The target is an anti-sigma factor antagonist from Leptospira: MFQYEVKRENEKVIIILNGSLSLRDTPKLKTEIKELIDSDSIKELVLDFKYLSYLDSSGIGILLHTYSWTKEKNKKVKMVHVSNEIKTIFSVANLLEMFEIE

The starting design was a minibinder of 91 residues: SEEELKKKRKEEKDFLEFGEAGYDFVKKNAKKKVPPKQLKEAEKFLKDTLKIVKEFVEEDIKEGFDEKEFEILEEYNKKLLKIVKKLKAKQ

Predicted structure:
Amino acid sequence: MFQYEVKRENEKVIIILNGSLSLRDTPKLKTEIKELIDSDSIKELVLDFKYLSYLDSSGIGILLHTYSWTKEKNKKVKMVHVSNEIKTIFSVANLLEMFEIE
Amino acid sequence: SEEELKKKRKEEKDFLEFGEAGYDFVKKNAKKKVPPKQLKEAEKFLKDTLKIVKEFVEEDIKEGFDEKEFEILEEYNKKLLKIVKKLKAKQ
Repeated sequence: MFQYEVKRENEKVIIILNGSLSLRDTPKLKTEIKELIDSDSIKELVLDFKYLSYLDSSGIGILLHTYSWTKEKNKKVKMVHVSNEIKTIFSVANLLEMFEIE
Repeated sequence: SEEELKKKRKEEKDFLEFGEAGYDFVKKNAKKKVPPKQLKEAEKFLKDTLKIVKEFVEEDIKEGFDEKEFEILEEYNKKLLKIVKKLKAKQ
């Protein structure tokens, strides 16, 4: 089961990902992220992976689209609390330098 | 209903788009040389991920999503694992 929580701190939005980012849940998350990035009041998006247990090709796809959308709007995206397992996938895919990862 | 079916078909198109984007990026950008320990860890992670993807695909087909579209999504994740296995074989 996948859930997310949105927290706002002035011009920064934190999306806390919980569970498994799966095929079923990508359309909902896409809509939320795009609306936030399109908002003039938001300058930075933080994706928090602390409780995320699973990531597949669709999850990678939505992360790539998020990066592209923030770059188009000249906004920042950060990924925090990324697990070692997910960092390993990002490393193999040469994604670590693209994403600002904590 | 026809309206519910149209919504499912639109969602399926989105699923395919994201799944394809993830696979295509990894295929195009995967490092030529990766430390053996990282390759072993990535292979294990992707094997576990593929088990989960197969379960979701099976459940979604039971719920009326198009079998062929979701099988293609499963294939993208099999191909991700294959990339890692090929990198291991080279080293």

The site was a largely helical face of the target, bordered by loops. Binder helix 1 laid Phe15, Phe18 and Phe25 along a strip running from target Leu23 and Pro27, past Gly61 and Ile62, to Leu64 and Leu95. Helix 2 reached from target Thr88 and Ile89 across Tyr54 to Arg24, and helix 3 met target Leu23 and Ser57. Every structure and every effect on binding described here was computed, not measured.

## Mutant 1: Leu80Gln

Each mutant was built on the best design so far, called the parent sequence. The first edit, Leu80Gln, replaced a helix 3 leucine that rested against target Ser57. The prediction placed it far below the parent sequence. No reliable binding pose emerged, so new contacts could not be read, but a polar amide may be a poor substitute for leucine's nonpolar packing.

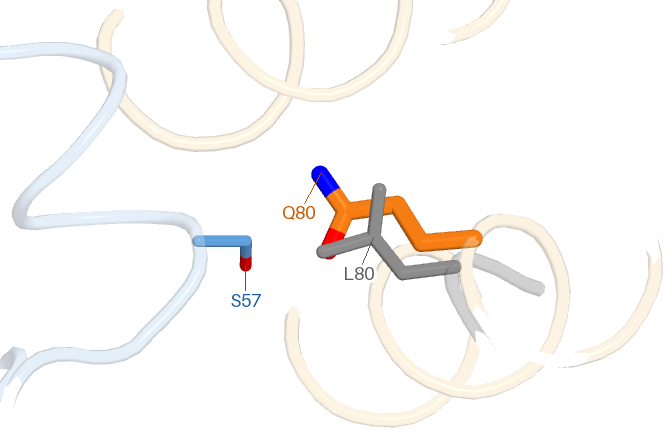
Leu80Gln beside target Ser57, with the old side chain in gray, the new one in orange and the target in blue. Only one of the repeated predictions is pictured each time, with dashes for its possible hydrogen bonds; the text counts only contacts that most of the models share.

## Mutant 2: Val26Phe

Val26Phe enlarged a helix 1 side chain that touched target Ala93. The edit was predicted to be strongly affinity-enhancing and was carried forward. The phenylalanine kept the contact with Ala93 and also reached target Val92, probably covering more of this nonpolar patch than valine could. Elsewhere, binder Glu63 lost its salt bridge to target Arg24, while binder Phe56 came to rest against that arginine.

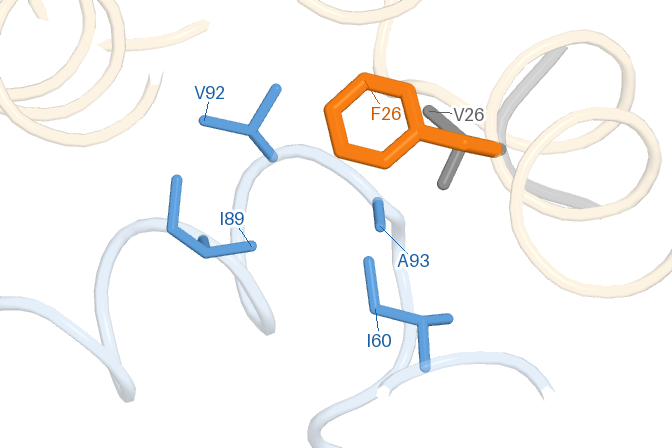
Val26Phe among target Ile60, Ile89, Val92 and Ala93.

## Mutant 3: Asp14Phe, Phe56Tyr, Asn77Leu

This mutant changed one residue in each helix. Binder Asp14 had formed a salt bridge with target Lys30, Phe56 had touched target Ser22 and Arg24, and Asn77 had hydrogen-bonded to target Ser57. Predicted binding was far weaker than that of the parent sequence, and no dependable complex was found. Losing the salt bridge and hydrogen bonds is a plausible cause, though the edits were not tested separately.

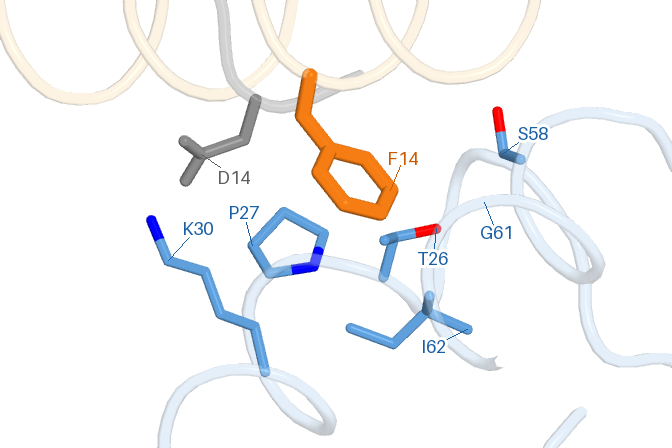
Asp14Phe laid onto the parent's pose, near target Pro27, Lys30 and Ile62.

## Mutant 4: Phe56Gln

Phe56Gln removed the helix 2 ring that lay against target Ser22 and Arg24. Modelled binding held about steady, and the parent sequence was kept. The glutamine only grazed target Ser22 and Leu23, and binder Glu63 replaced Glu59 as a salt-bridge partner of target Arg24. The ring therefore seemed dispensable beside this partly polar loop.

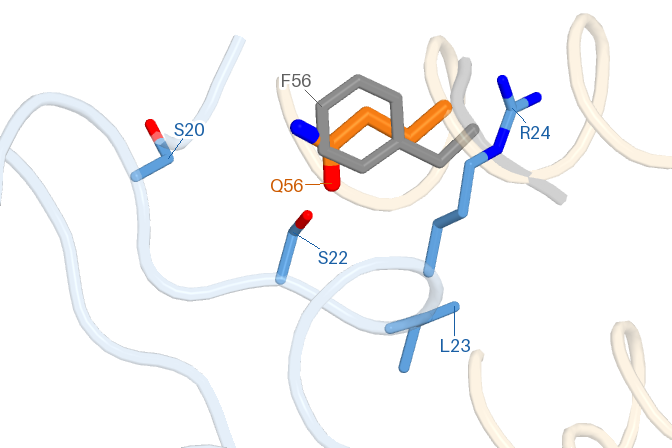
Phe56Gln beside target Ser20, Ser22, Leu23 and Arg24.

## Mutant 5: Gly22Ala

Gly22Ala added a methyl group where helix 1 skimmed target Ser57, Ile60, Gly61 and Leu64. The calculation ranked it below the parent sequence. The alanine pressed against Ser57 and Ile60, while contacts shifted elsewhere, including the loss of one between binder Val34 and target Val92. Even a small side chain here may disturb how the helix sits on the target.

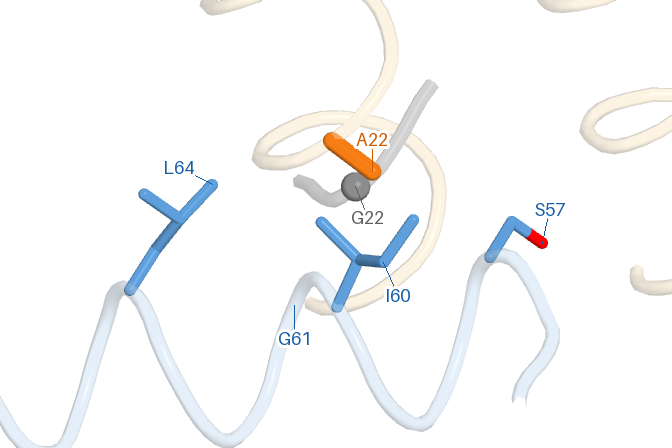
Gly22Ala facing target Ser57, Ile60, Gly61 and Leu64.

## Mutant 6: Asn29Trp, Ala42Gln, Phe45Lys

Binder Asn29 in helix 1 and Ala42 in helix 2 had made only glancing contacts around target Val92. Binder Phe45 had nestled among target Tyr54, Leu55, Glu85, Ile86 and Ile89. Together, the three edits were predicted to be strongly affinity-reducing, leaving no trustworthy pose. Placing a charged lysine in that mostly hydrophobic cluster is a likely problem, but either of the enlarged side chains could also have contributed.

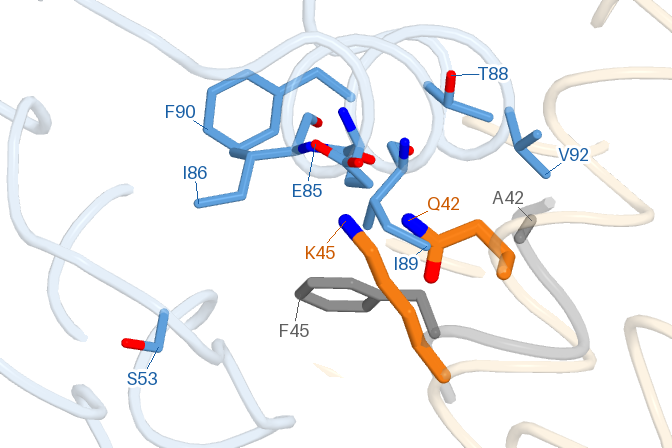
Phe45Lys and Ala42Gln laid onto the parent's pose, near target Glu85, Ile86, Ile89 and Val92.

## Mutant 7: Phe15Val, Ala42Gln, Thr49Lys

In helix 1, Phe15 had covered target Leu23, Arg24 and Pro27. In helix 2, Ala42 had brushed target Thr88, Ile89 and Val92, and Thr49 had touched target Asp56. The mutant's computed binding was much weaker than that of the parent sequence. Its placement on the target was too uncertain for contacts to explain the result.

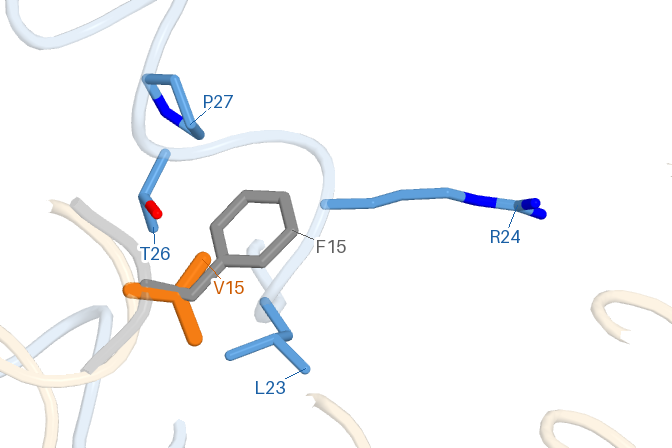
Phe15Val with target Leu23, Arg24, Thr26 and Pro27.

## Mutant 8: Ala21Arg, Phe25Arg, Asn29Thr

All three edits fell in helix 1. Binder Phe25 had rested on target Leu64, Leu95 and Met98, while Ala21 lay near target Gly61, Leu64 and His65, and Asn29 near target Val92 to Asn94. Modelled binding dropped sharply, and no convincing pose remained. Two long, charged arginines probably suit this largely nonpolar surface poorly, although no single edit can be blamed.

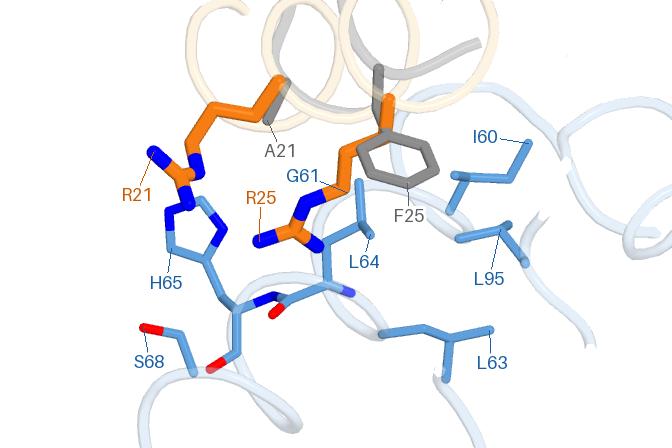
Phe25Arg and Ala21Arg laid onto the parent's pose, near target Gly61, Leu64, His65 and Leu95.

## Mutant 9: Asp60Met

Asp60Met replaced a helix 2 aspartate that formed a salt bridge with target Arg24. The prediction put it above the parent sequence, so it was carried forward with Val26Phe. The methionine made only faint contact with Arg24, which does not explain the gain. The benefit may have been indirect, since binder Phe15 gained a contact with target Thr26 and a backbone hydrogen bond to target Ser58.

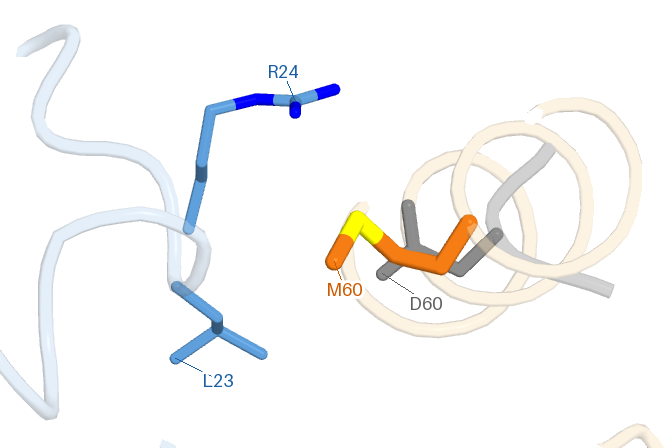
Asp60Met beside target Leu23 and Arg24.

## Mutant 10: Phe15Ala

Phe15Ala removed the helix 1 ring that now spanned target Leu23, Arg24, Thr26 and Pro27. The edit was computed to be strongly affinity-reducing. The alanine still met Leu23 and Pro27 but lost the other two contacts and the backbone hydrogen bond to target Ser58. In this parent sequence, apparently, nothing made up for the missing interactions.

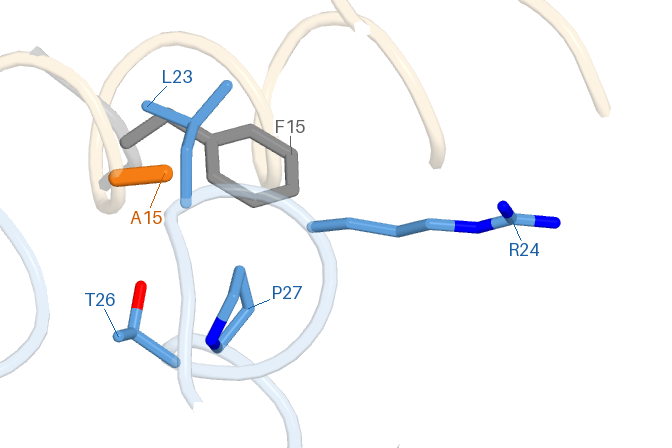
Phe15Ala against target Leu23, Arg24, Thr26 and Pro27.

## Mutant 11: Thr49Lys

Thr49Lys put a long, positive side chain where a helix 2 threonine touched target Tyr54 and Asp56. Its predicted binding was far weaker than that of the parent sequence. The lysine stayed against Tyr54 and hydrogen-bonded to the backbone of target Ser53, but it formed no salt bridge with Asp56. Binder Phe45 also lost contact with target Ile86, suggesting that a compact residue fits this spot better.

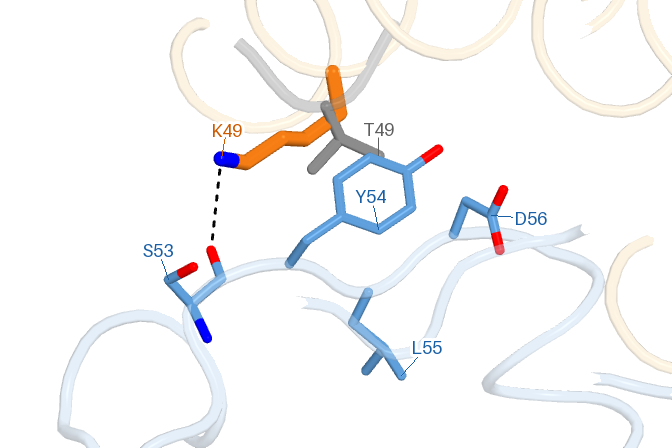
Thr49Lys beside target Ser53, Tyr54, Leu55 and Asp56.

## Mutant 12: Gln38Pro

Gln38Pro changed a residue early in helix 2 that leaned on target Thr88. Binding dropped in the model. The proline scarcely reached Thr88, and the other contacts were unchanged. Proline lacks a backbone amide hydrogen and restricts backbone geometry, so strain in the helix may have added to the cost of the reduced contact.

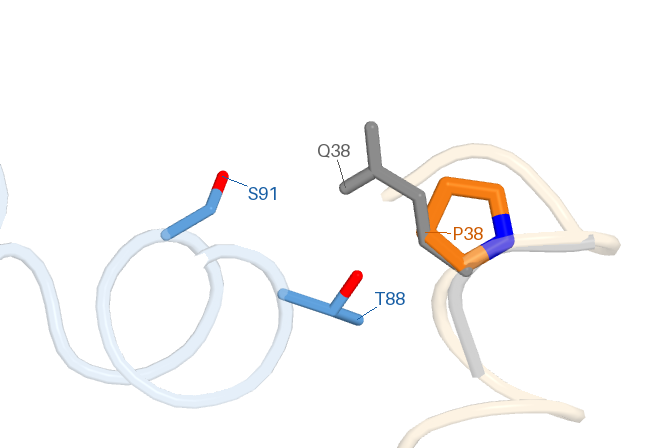
Gln38Pro near target Thr88 and Ser91.

## Mutant 13: Phe15Val, Gly22Ala, Asn29Gln

These edits ran along helix 1. Binder Phe15 had covered the patch around target Leu23 and Pro27, Gly22 had lain close to target Ser57 and Gly61, and Asn29 had grazed target Val92 to Asn94. The calculation placed the mutant far below the parent sequence and yielded no reliable complex. Shrinking residue 15 and enlarging residue 22 had each been unfavorable before, so both may have played a part.

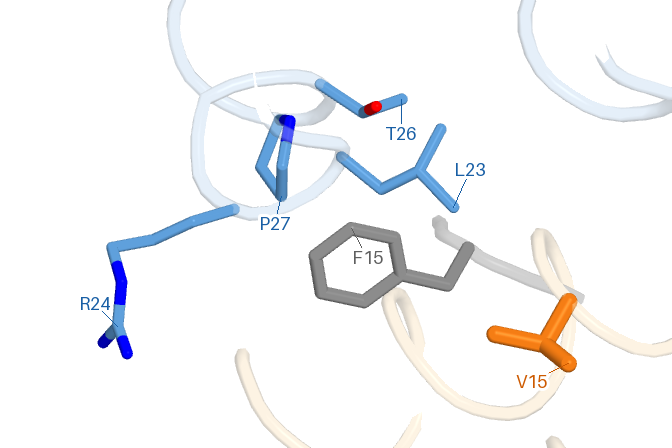
Phe15Val laid onto the parent's pose, with target Leu23, Arg24, Thr26 and Pro27.

## Mutant 14: Ala30Gly

Ala30Gly removed a methyl group from the loop after helix 1, where alanine lightly touched target Val92 and Ala93. The edit was predicted to reduce affinity greatly, and the pose became uncertain. Such slight contacts hardly account for the loss. Glycine may have loosened the loop, in which neighboring Lys31 made a backbone hydrogen bond with target Val92.

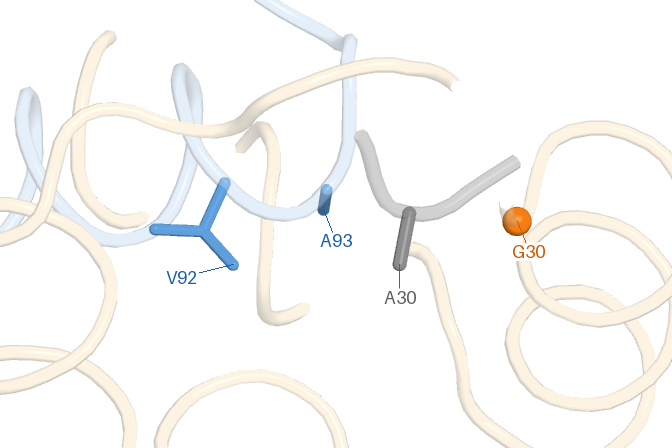
Ala30Gly laid onto the parent's pose, beside target Val92 and Ala93.

## Mutant 15: Phe15Ala, Gln38Val, Phe56Asp

Binder Phe15 and Phe56 had both touched target Leu23 and Arg24, with Phe15 extending to Thr26 and Pro27. Binder Gln38 had rested on target Thr88. With all three edits, predicted binding was stronger than that of the parent sequence, and the set was carried forward.

Ala15 and Val38 made only light contacts, but the binder's new Asp56 hydrogen-bonded to target Ser22 and lay against target Arg24, a plausible setting for a negative charge. Binder Phe18 also reached target Trp69, and the backbone of binder Asn29 hydrogen-bonded to target Asn94. No one edit can take the credit. Since Phe15Ala alone had fared far worse, its effect apparently depended on the edits that accompanied it.

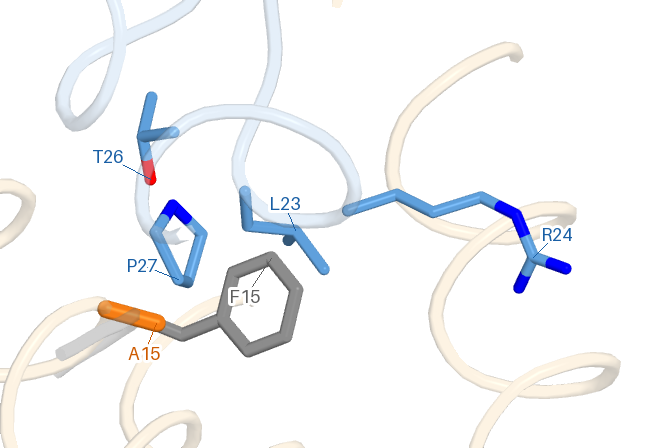
Phe15Ala in the triple mutant, with target Leu23, Arg24, Thr26 and Pro27.

## Mutant 16: Gly22Thr

Gly22Thr placed a branched, polar side chain where helix 1 passed close to target Ser57, Ile60, Gly61 and Leu64. Modelled binding fell, and the parent sequence was kept. The threonine touched Ser57 and Ile60 and hydrogen-bonded to the backbone of Ser57 and Gly61. However, hydrogen bonds from binder Asn29 to target Asn94 and from binder Asn77 to target Asp56 disappeared. As with alanine, added local contact seemed to come at the expense of the wider fit.

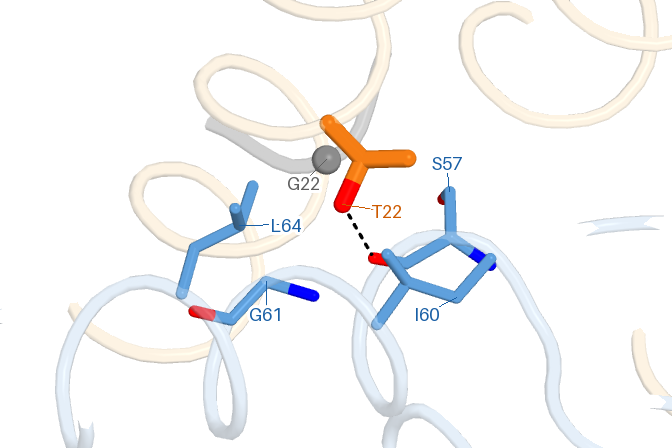
Gly22Thr facing target Ser57, Ile60, Gly61 and Leu64.

## The best design and what the target favors

The best design carried Phe15Ala, Val26Phe, Gln38Val, Phe56Asp and Asp60Met, and was predicted to bind far better than the start: SEEELKKKRKEEKDALEFGEAGYDFFKKNAKKKVPPKVLKEAEKFLKDTLKIVKEDVEEMIKEGFDEKEFEILEEYNKKLLKIVKKLKAKQ

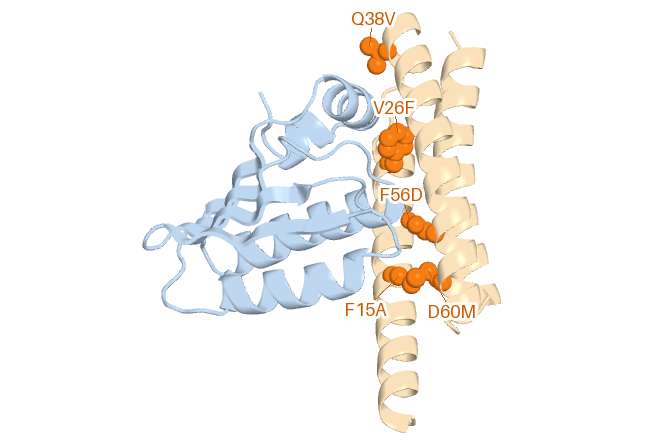
The final complex, with the target in pale blue, the binder in pale orange and the side chains that differ from the start as orange spheres.

The predictions favor a binder that covers the target's nonpolar patches with aromatic side chains. Binder Phe18 lay over target Gly61, Ile62 and His65, Phe25 over Leu64, Leu95 and Met98, Phe26 over Val92 and Ala93, and Phe45 over Leu55, Ile86 and Ile89. Of these rings, only Phe26 had its value shown by a single edit. Single edits also supported keeping the binder's glycine at 22, alanine at 30, compact threonine at 49 and leucine at 80.

Polar contacts surrounded this core, with binder Asp14 paired with target Lys30, Lys31 with Glu97 and the Val92 backbone, and Asn77 with Ser57, though none was tested alone. Near target Ser22 and Arg24, the predictions favor methionine over aspartate at binder position 60, and aspartate at 56 when combined with Ala15 and Val38.

They disfavor added bulk at binder position 22, glycine at 30, proline at 38, lysine at 49, glutamine at 80 and trimming Phe15 to alanine on its own. On the less direct evidence of combined edits, they also argue against positive charges in place of Phe25 or Phe45.